The target was 30S ribosomal protein S23 from Clostridia, or possibly one domain of it, with this sequence: MYKNYSDLQVWQKAHELVKDIYAINFKFKYDEKYALHSQLRRAVISVPANIAEGVARQHNKEFVQFLFIAKGSLSETSYYLQFCYEQKYISKDDFEKLHDKCDHIDRMLGSLISKIKADF

The starting design was a 90-residue minibinder: DEKEKLKKKYLKLFQKLMKNFHKLFLKLVKSGPDIDDLEKFYKVFQKYFKKFQKASLDGDLDAMKKVIKKMRKQLKKEIKKVRKRLKKKQ

Backbone model:
């Protein structure tokens, strides 16, 4: 079986989400700019990184483990986006678009996990 | 303004709880490969996360407070479960 993480649609969507978040012009106030922004970036980068790590693993059980870690990082990302929106650091349109992408990626991860578990 | 201060307090408390759940999740992953346990833990975590997110977006401070209380109680239960698992593997 040939595995390249860059051929996975869920990885491509997660990578796009990273690029979208890095392109956002956040309207942070002073101190929160570095702390909140850094946490958001760390969380979202972990999503495609853990997908890629899971693909590199030899055993499907390890693959599923990394996909669950990716789902956790995605939930963190969604929370930080919501906090940014509620503090008015991003627009409603940006929040809704990014939140929808988070939901889409989460569903794709769930579907992939189910597929892998069926081969157990 | 008092409502806004209280909402910010609940948001910070929830952030702390999320960090603690994430740390516990990583401990569970390190303890060994049991996919059913990982799935159960994630479902519990996701349940509280989605409930809090909805309550916060709706501006429902009472619901936010209730979710925080339940989530804190559940975190204590999950910590005990993980500790028992680690002891049995020795």
């Amino acid at each position: 079986m040939y595995k390249n993480y860059s051929d996975l649609q869920v990885w491509q969507k997660a990578h796009e989400l990273v690029k979208d978040i890095y392109a956002i012009n956040f309207k942070f106030k002073y101190d929160e700019k570095y702390a909140l922004h850094s946490q958001l970036r760390r969380a979202v980068i972990s999503v495609p990184a853990n997908i890629a790590e899971g693909v590199a693993r030899q055993h499907n059980k390890e693959f599923v483990q990394f996909l669950f870690i990716a789902k956790g990082s995605l939930s963190e990302t969604s929370y930080y986006l919501q906090f940014c929106y509620e503090q008015k650091y991003i627009s409603k349109d940006d929040f809704e678009k990014l939140h929808d992408k988070c939901d889409h990626i989460d569903r794709m991860l769930g579907s992939l996990i189910s597929k892998i578990k069926a081969d157990f | 303004d008092e409502k806004e201060k209280l909402k910010k307090k609940y948001l910070k408390l929830f952030q702390k709880l999320m960090k603690n759940f994430h740390k516990l999740f990583l401990k569970l992953v390190k303890s060994g490969p049991d996919i059913d346990d990982l799935e159960k833990f994630y479902k519990v975590f996701q349940k509280y996360f989605k409930k809090f997110q909805k309550a916060s977006l709706d501006g429902d401070l009472d619901a936010m407070k209730k979710v925080i209380k339940k989530m804190r109680k559940q975190l204590k239960k999950e910590i005990k479960k993980v500790r028992k698992r680690l002891k049995k593997k020795q």

The site was a largely helical face of the target, running from Val64, Phe68 and Ile69 past Ser75 and Tyr79 to Gln82, Phe83 and Glu86, with His99, Asp106, Lys117 and Phe120 alongside. The binder laid its first and second helices against this face. All structures and effects on binding described here were computed predictions, and none was measured.

The first mutant combined L6E and F25L and was predicted to bind far more strongly than the starting design. Both edits lay in the binder's first helix, where position 6 made no steady target contact before or after. Phe25 had packed against the target's Phe68 and Ile69, whereas Leu25 only grazed them and Gly72. New packing appeared elsewhere along that helix, against the target's Ser75, Tyr80 and Gln87. A smaller side chain may have let the helix settle better, though neither edit was tested alone. This mutant became the current lead.

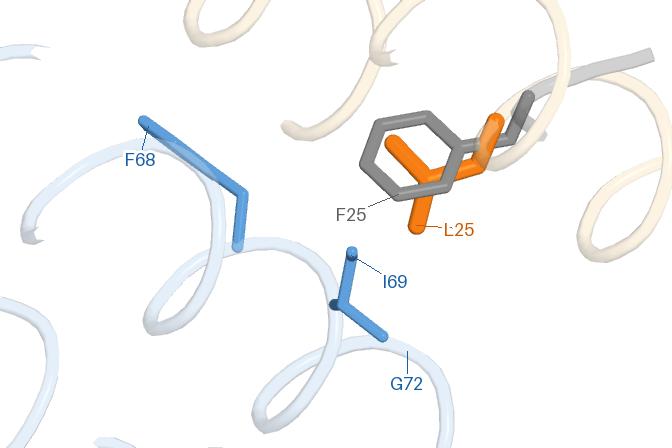
F25L beside target Phe68, Ile69 and Gly72, with the old side chain in gray, the new one in orange and target residues in blue. Throughout, dashed lines are the polar contacts of just the one model drawn; the description keeps to bonds found in a majority of the models.

Under F49H, in the second helix, the modelled interaction was essentially unaffected. Histidine kept the phenylalanine's contacts with the target's Ser78 and Tyr79 and added Ser75, while hydrogen bonds shifted elsewhere. One flat ring could apparently stand in for another, and the current lead was retained.

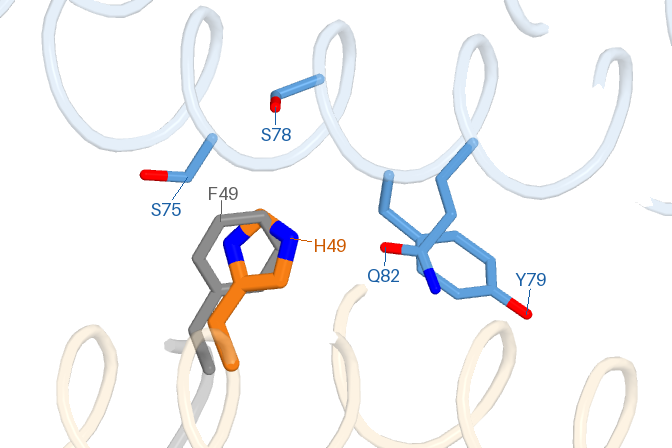
F49H with target Ser75, Ser78, Tyr79 and Gln82.

Much tighter binding was computed for Q53R. In the second helix, Gln53 had hydrogen-bonded to the target's Ser78, Gln82 and His99. Arginine kept the His99 bond and lay against both Gln82 and His99. The binder's Gln46 gained a hydrogen bond to target Asp106, while its Phe45 and Phe49 lost packing. Arginine's reach and positive charge may have suited this patch, although the contacts alone did not explain so large a gain. The edit was carried forward.

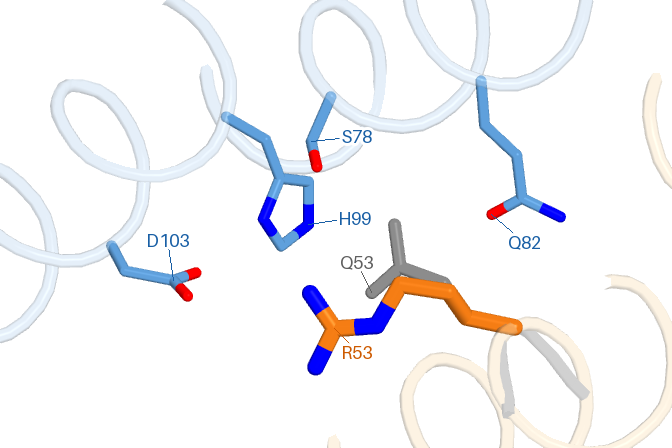
Q53R with target Ser78, Gln82, His99 and Asp103.

With the current lead as the baseline, K7A with V29E sharply lowered predicted affinity. At opposite ends of the first helix, Lys7 had formed a salt bridge with the target's Glu86, and Val29 had rested on its Gln65 and Ile69. The mutant could not be placed reliably on the target, so its contacts were unknown. Removing a charge pair or pushing a carboxylate against a hydrophobic side chain could each have hurt, and both edits were dropped.

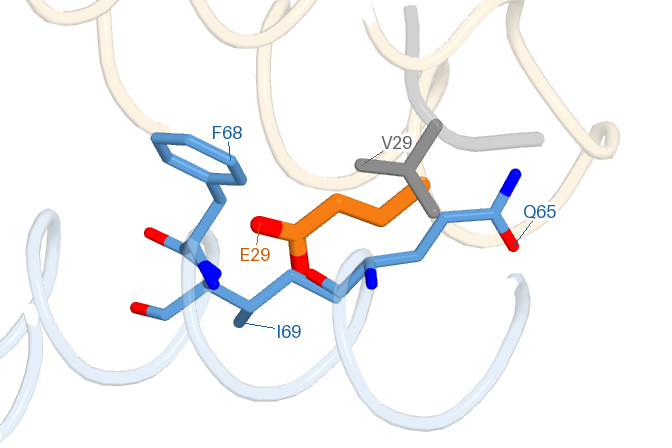
V29E, laid onto the earlier design's pose, with target Gln65, Phe68 and Ile69.

With E39A, affinity was expected to decrease. Alanine at this second-helix position still touched the target's Phe68, but it could not replace the glutamate's salt bridge to target Lys117. No other contact changed, which suggested that the charge pair mattered. Glu39 stayed.

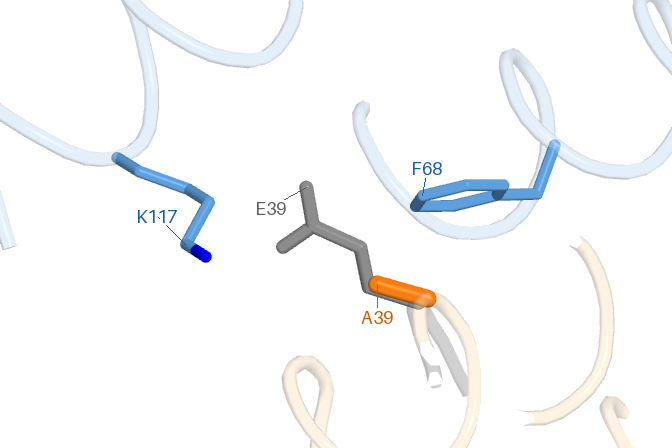
E39A with target Phe68 and Lys117.

F14M was flagged for a large loss of predicted affinity. Both side chains reached from the first helix to the target's Tyr79, and the binder's Phe49 even regained contact with that ring, so no missing partner explained the result. A rigid aromatic ring probably fitted the tyrosine better than flexible methionine did, and Phe14 was kept.

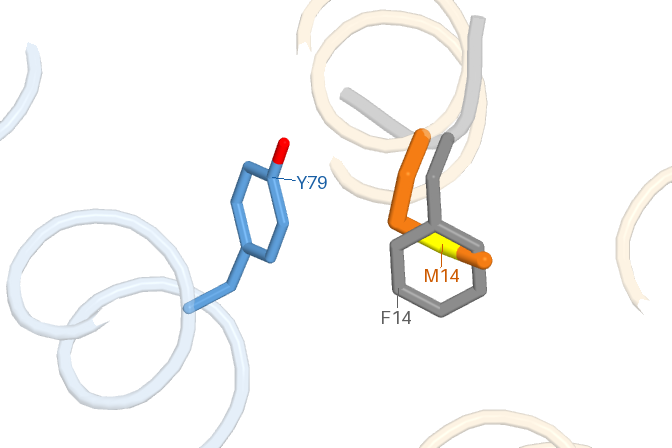
F14M with target Tyr79.

The H22V mutant seemed, in the prediction, to bind more strongly than the current lead. His22, in the first helix, had leaned on the target's Ser73, whereas valine met Glu76. Elsewhere, binder Leu57 gained contact with target Glu86, and binder Gln15 left target Tyr79. A compact nonpolar side chain may have fitted more easily between the helices. The edit joined the current lead.

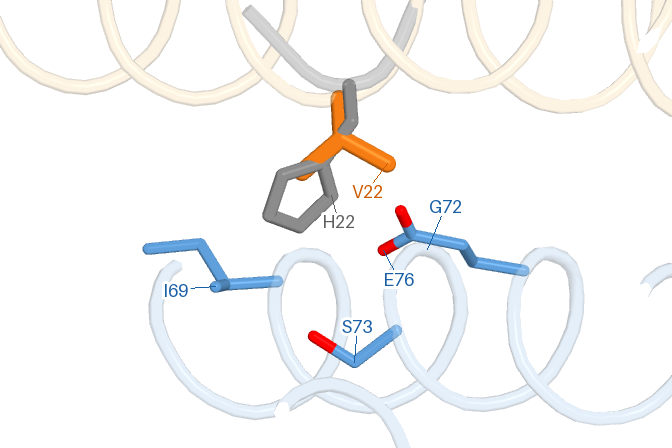
H22V with target Ile69, Gly72, Ser73 and Glu76.

Under P33R with R53H, the modelled interaction was strongly disfavoured. Pro33, in the loop between the binding helices, had only brushed the target's Lys61 and Gln65, and Arg33 made a backbone hydrogen bond with Gln65. The binder's His53 still packed against target Gln82 and His99 and hydrogen-bonded to Gln82. These contacts offered little explanation. Losing proline's rigidity, or arginine's length and charge at position 53, might have been responsible, and neither edit was kept.

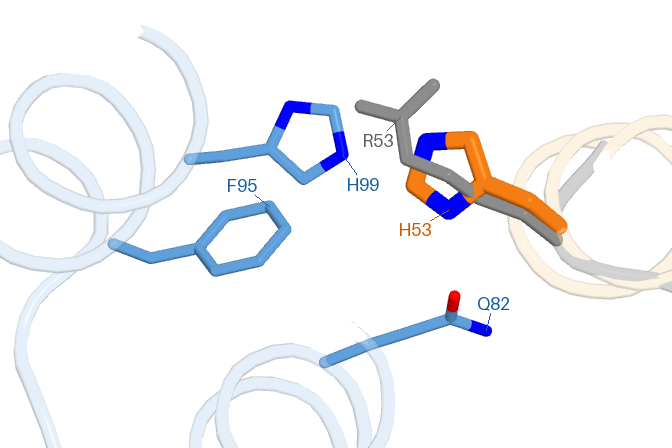
R53H with target Gln82, Phe95 and His99.

Much weaker binding was computed for L25Q with P33E. The binder's Gln25 hydrogen-bonded to the backbone of target Phe68, replacing leucine's light touch, while Glu33 scarcely reached target Gln65. Among other shifts, the binder's Leu26 lost its packing against target Ile69. A polar amide may have cost more to bury than its hydrogen bond repaid, but the loop proline had again been removed too, so the cause remained open. The mutant was set aside.

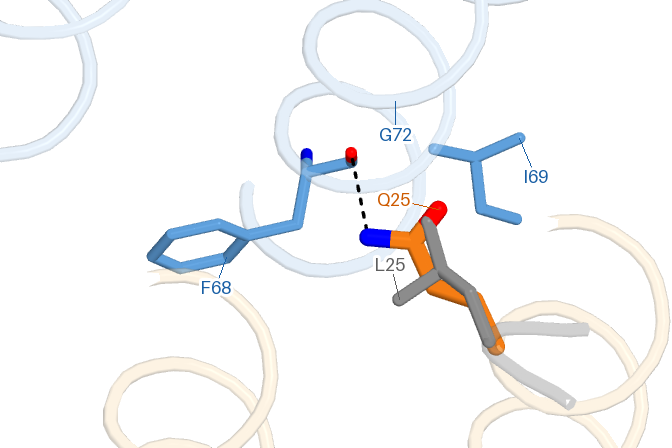
L25Q with target Phe68, Ile69 and Gly72.

Relative to the current lead, I35V kept predicted affinity at baseline. At the start of the second helix, valine gave up isoleucine's contact with the target's Lys61 but held on to Val64, Lys117 and Phe120. A shorter branched side chain appeared sufficient, though with no advantage the edit was not adopted.

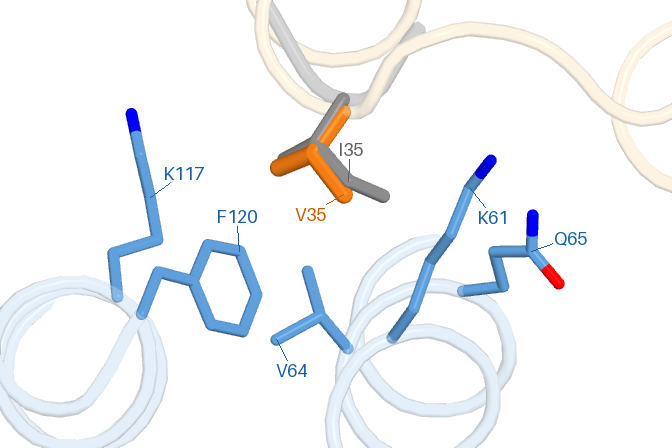
I35V with target Lys61, Val64, Gln65, Lys117 and Phe120.

With L11Q and G32D together, affinity was expected to stay put. In the first helix, Gln11 kept leucine's contacts with the target's Tyr79 and Phe83 and traded packing against Glu86 for hydrogen bonds to Glu86 and Gln87. In the loop, Asp32 formed a salt bridge with target Lys61 and a hydrogen bond with Gln65, which glycine had hardly reached. Such polar contacts compete with water, and some contacts were lost elsewhere, so the changes may have cancelled. The current lead stood.

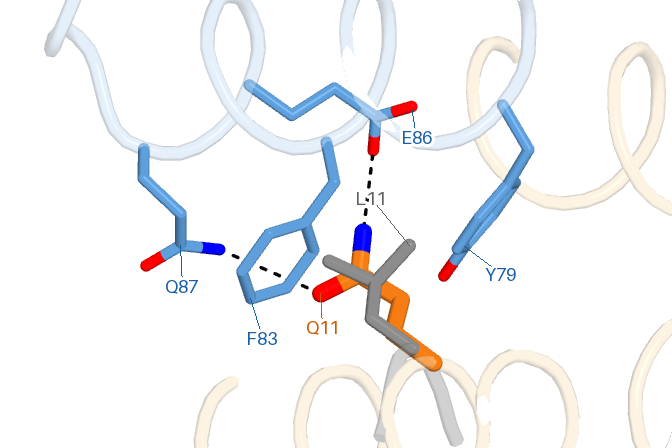
L11Q with target Tyr79, Phe83, Glu86 and Gln87.

The I35M mutant was predicted to bind less strongly than the current lead. Methionine kept contact with the target's Lys61 and Val64 and added Gln65, but it left Lys117 and Phe120. Since valine had preserved those partners without penalty, a branched side chain directed toward them seemed to be what counted. Ile35 remained.

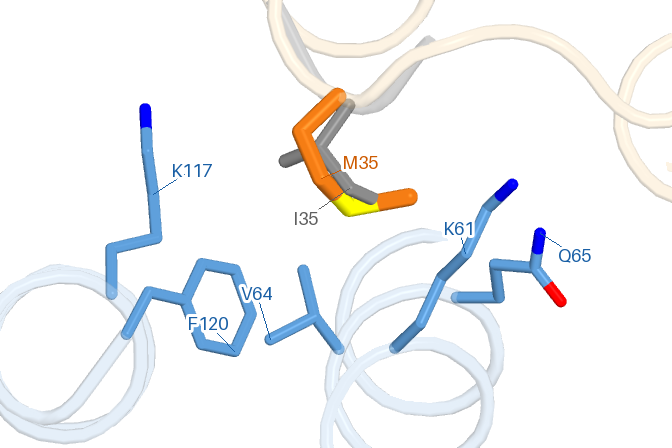
I35M with target Lys61, Val64, Gln65, Lys117 and Phe120.

Under K19Q, the computed interaction was about the same. Lys19, in the first helix, had only skimmed the target's Gln39, Glu76 and Tyr80, and glutamine formed a hydrogen bond to Tyr80. That gain may have been offset as binder Lys8 lost its hydrogen bond to target Gln87 and binder Leu11 left target Glu86. The edit was not kept.

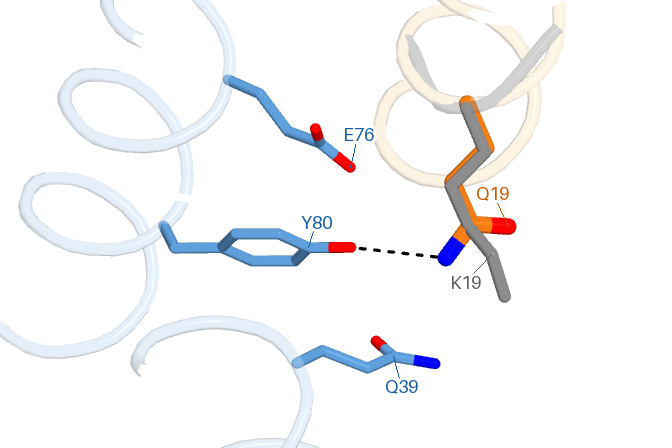
K19Q with target Gln39, Glu76 and Tyr80.

Weaker binding was computed for L38V. From the second helix, leucine had spanned the target's Gln65 and Phe68, while valine reached only Phe68. The binder's Ile35 also lost target Phe120, and new contacts from the first helix and loop evidently did not compensate. This position seemed to need leucine's extra length, and Leu38 stayed.

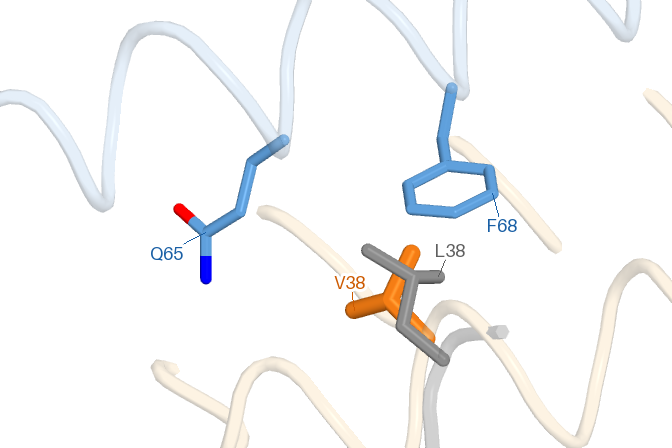
L38V with target Gln65 and Phe68.

Against the current lead, V29S greatly lowered predicted affinity. Serine still touched the target's Ile69 but lost valine's contact with Gln65. A small hydroxyl side chain probably covered this surface poorly. The earlier mutant containing V29E was consistent with a need for nonpolar character here, and Val29 was retained.

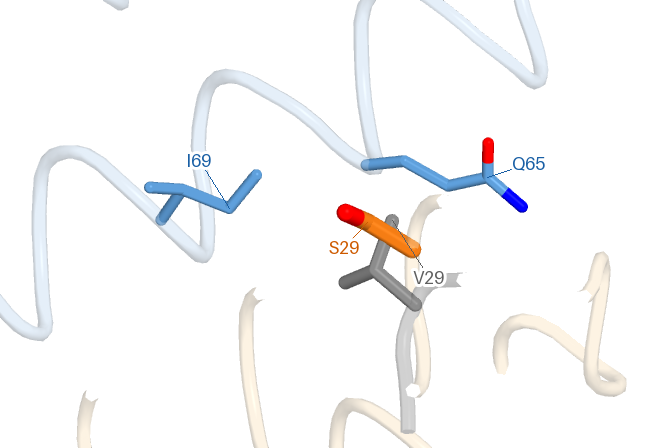
V29S with target Gln65 and Ile69.

With F49T, affinity was expected to fall. In the current lead, Phe49 rested on the target's Ser75. Threonine made no lasting target contact, although the binder's Phe45 took up contact with Ser75. Given that histidine had been tolerated earlier, a ring's size or shape seemed more important than its polarity. The edit was dropped.

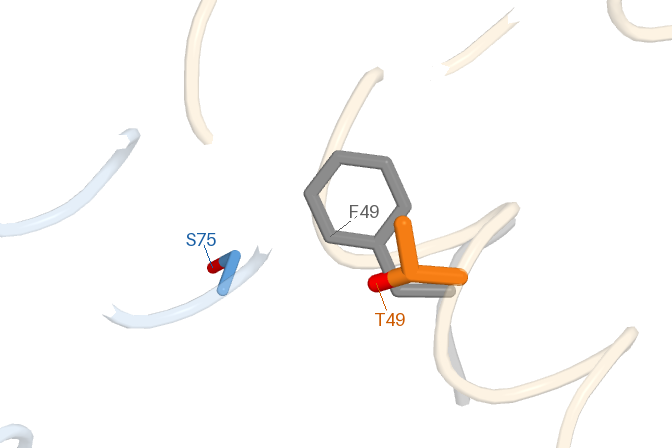
F49T with target Ser75.

K7R was flagged for a loss of predicted affinity. Arginine preserved lysine's salt bridge to the target's Glu86, but binder Lys8 lost its hydrogen bond to target Gln87, and binder Met18 left target Tyr79 as binder Gln15 returned to it. The bulkier charged group may have nudged the first helix, and Lys7 was kept.

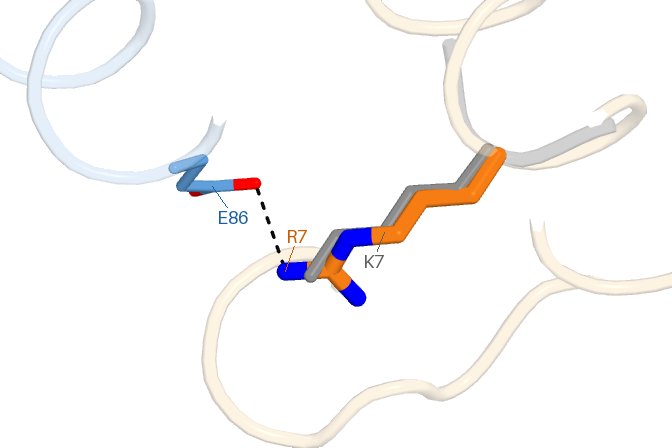
K7R with target Glu86.

The K12P mutant appeared, as modelled, to bind far less strongly than the current lead. Lys12 had lain against the target's Phe83, whereas proline only grazed Tyr79. A turn away, the binder's Lys8 lost its salt bridge to target Glu32 and its contacts with Gln87. Proline cannot donate a backbone hydrogen bond, so it probably distorted the first helix. The edit was discarded.

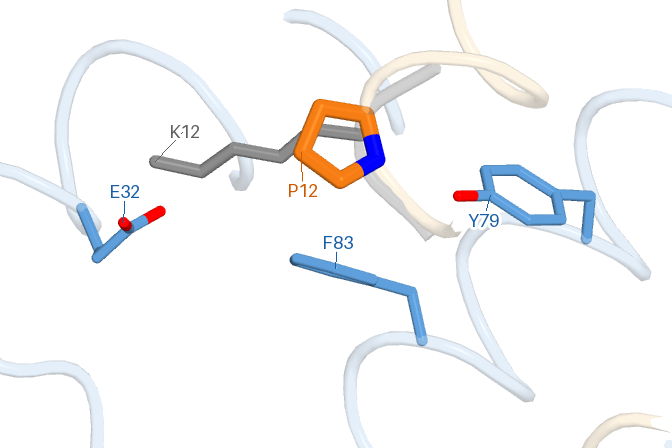
K12P with target Glu32, Tyr79 and Phe83.

Under G32D with I35V, the predicted interaction was essentially unchanged. The binder's Asp32 again engaged target Lys61 and Gln65, while Val35 released Lys61 and kept isoleucine's other partners. Each edit had already appeared in a neutral mutant, and pairing them did not displace the current lead.

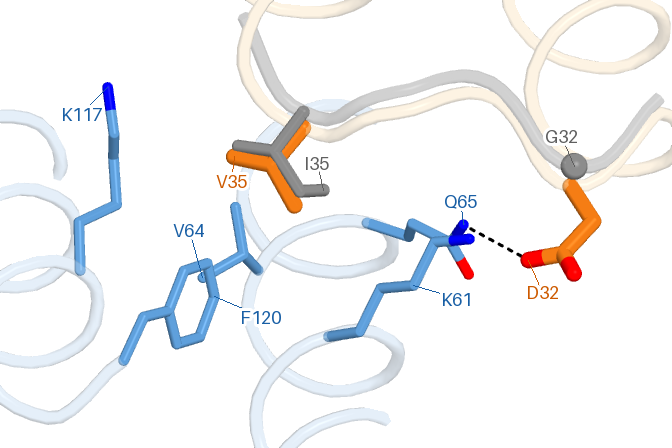
I35V and G32D with target Lys61, Val64, Gln65, Lys117 and Phe120.

The best design overall carried L6E, H22V, F25L and Q53R and was predicted to bind far more strongly than the start: DEKEKEKKKYLKLFQKLMKNFVKLLLKLVKSGPDIDDLEKFYKVFQKYFKKFRKASLDGDLDAMKKVIKKMRKQLKKEIKKVRKRLKKKQ

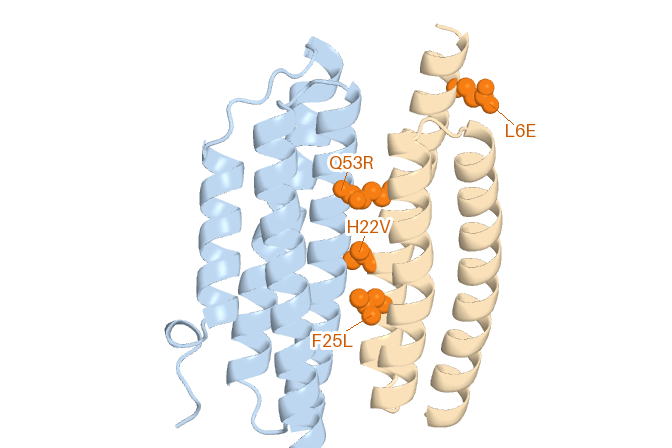
The final complex, with the target in pale blue, the binder in pale orange and side chains that differ from the start as orange spheres.

The predictions favoured a binder that covered the target's Val64, Phe68, Ile69 and Phe120 region with well-sized nonpolar side chains: valine at binder position 29, isoleucine or valine at 35 and leucine at 38. Toward the middle of the site, they favoured phenylalanine at 14 against target Tyr79, compact valine at 22 and a ring at 49. Leucine at 25 was also favoured, though only ever introduced alongside L6E. Among charged binder residues, they preferred Arg53 against target Gln82 and His99, Glu39 paired with target Lys117, and Lys7 paired with target Glu86.

The predictions argued against proline within the first helix, polar residues at binder position 29 and, less certainly, replacing the loop's Pro33. Even conservative edits such as F14M, I35M, L38V and K7R cost predicted affinity, while mutants that added hydrogen bonds or a salt bridge from binder positions 11, 19 and 32 brought no computed gain.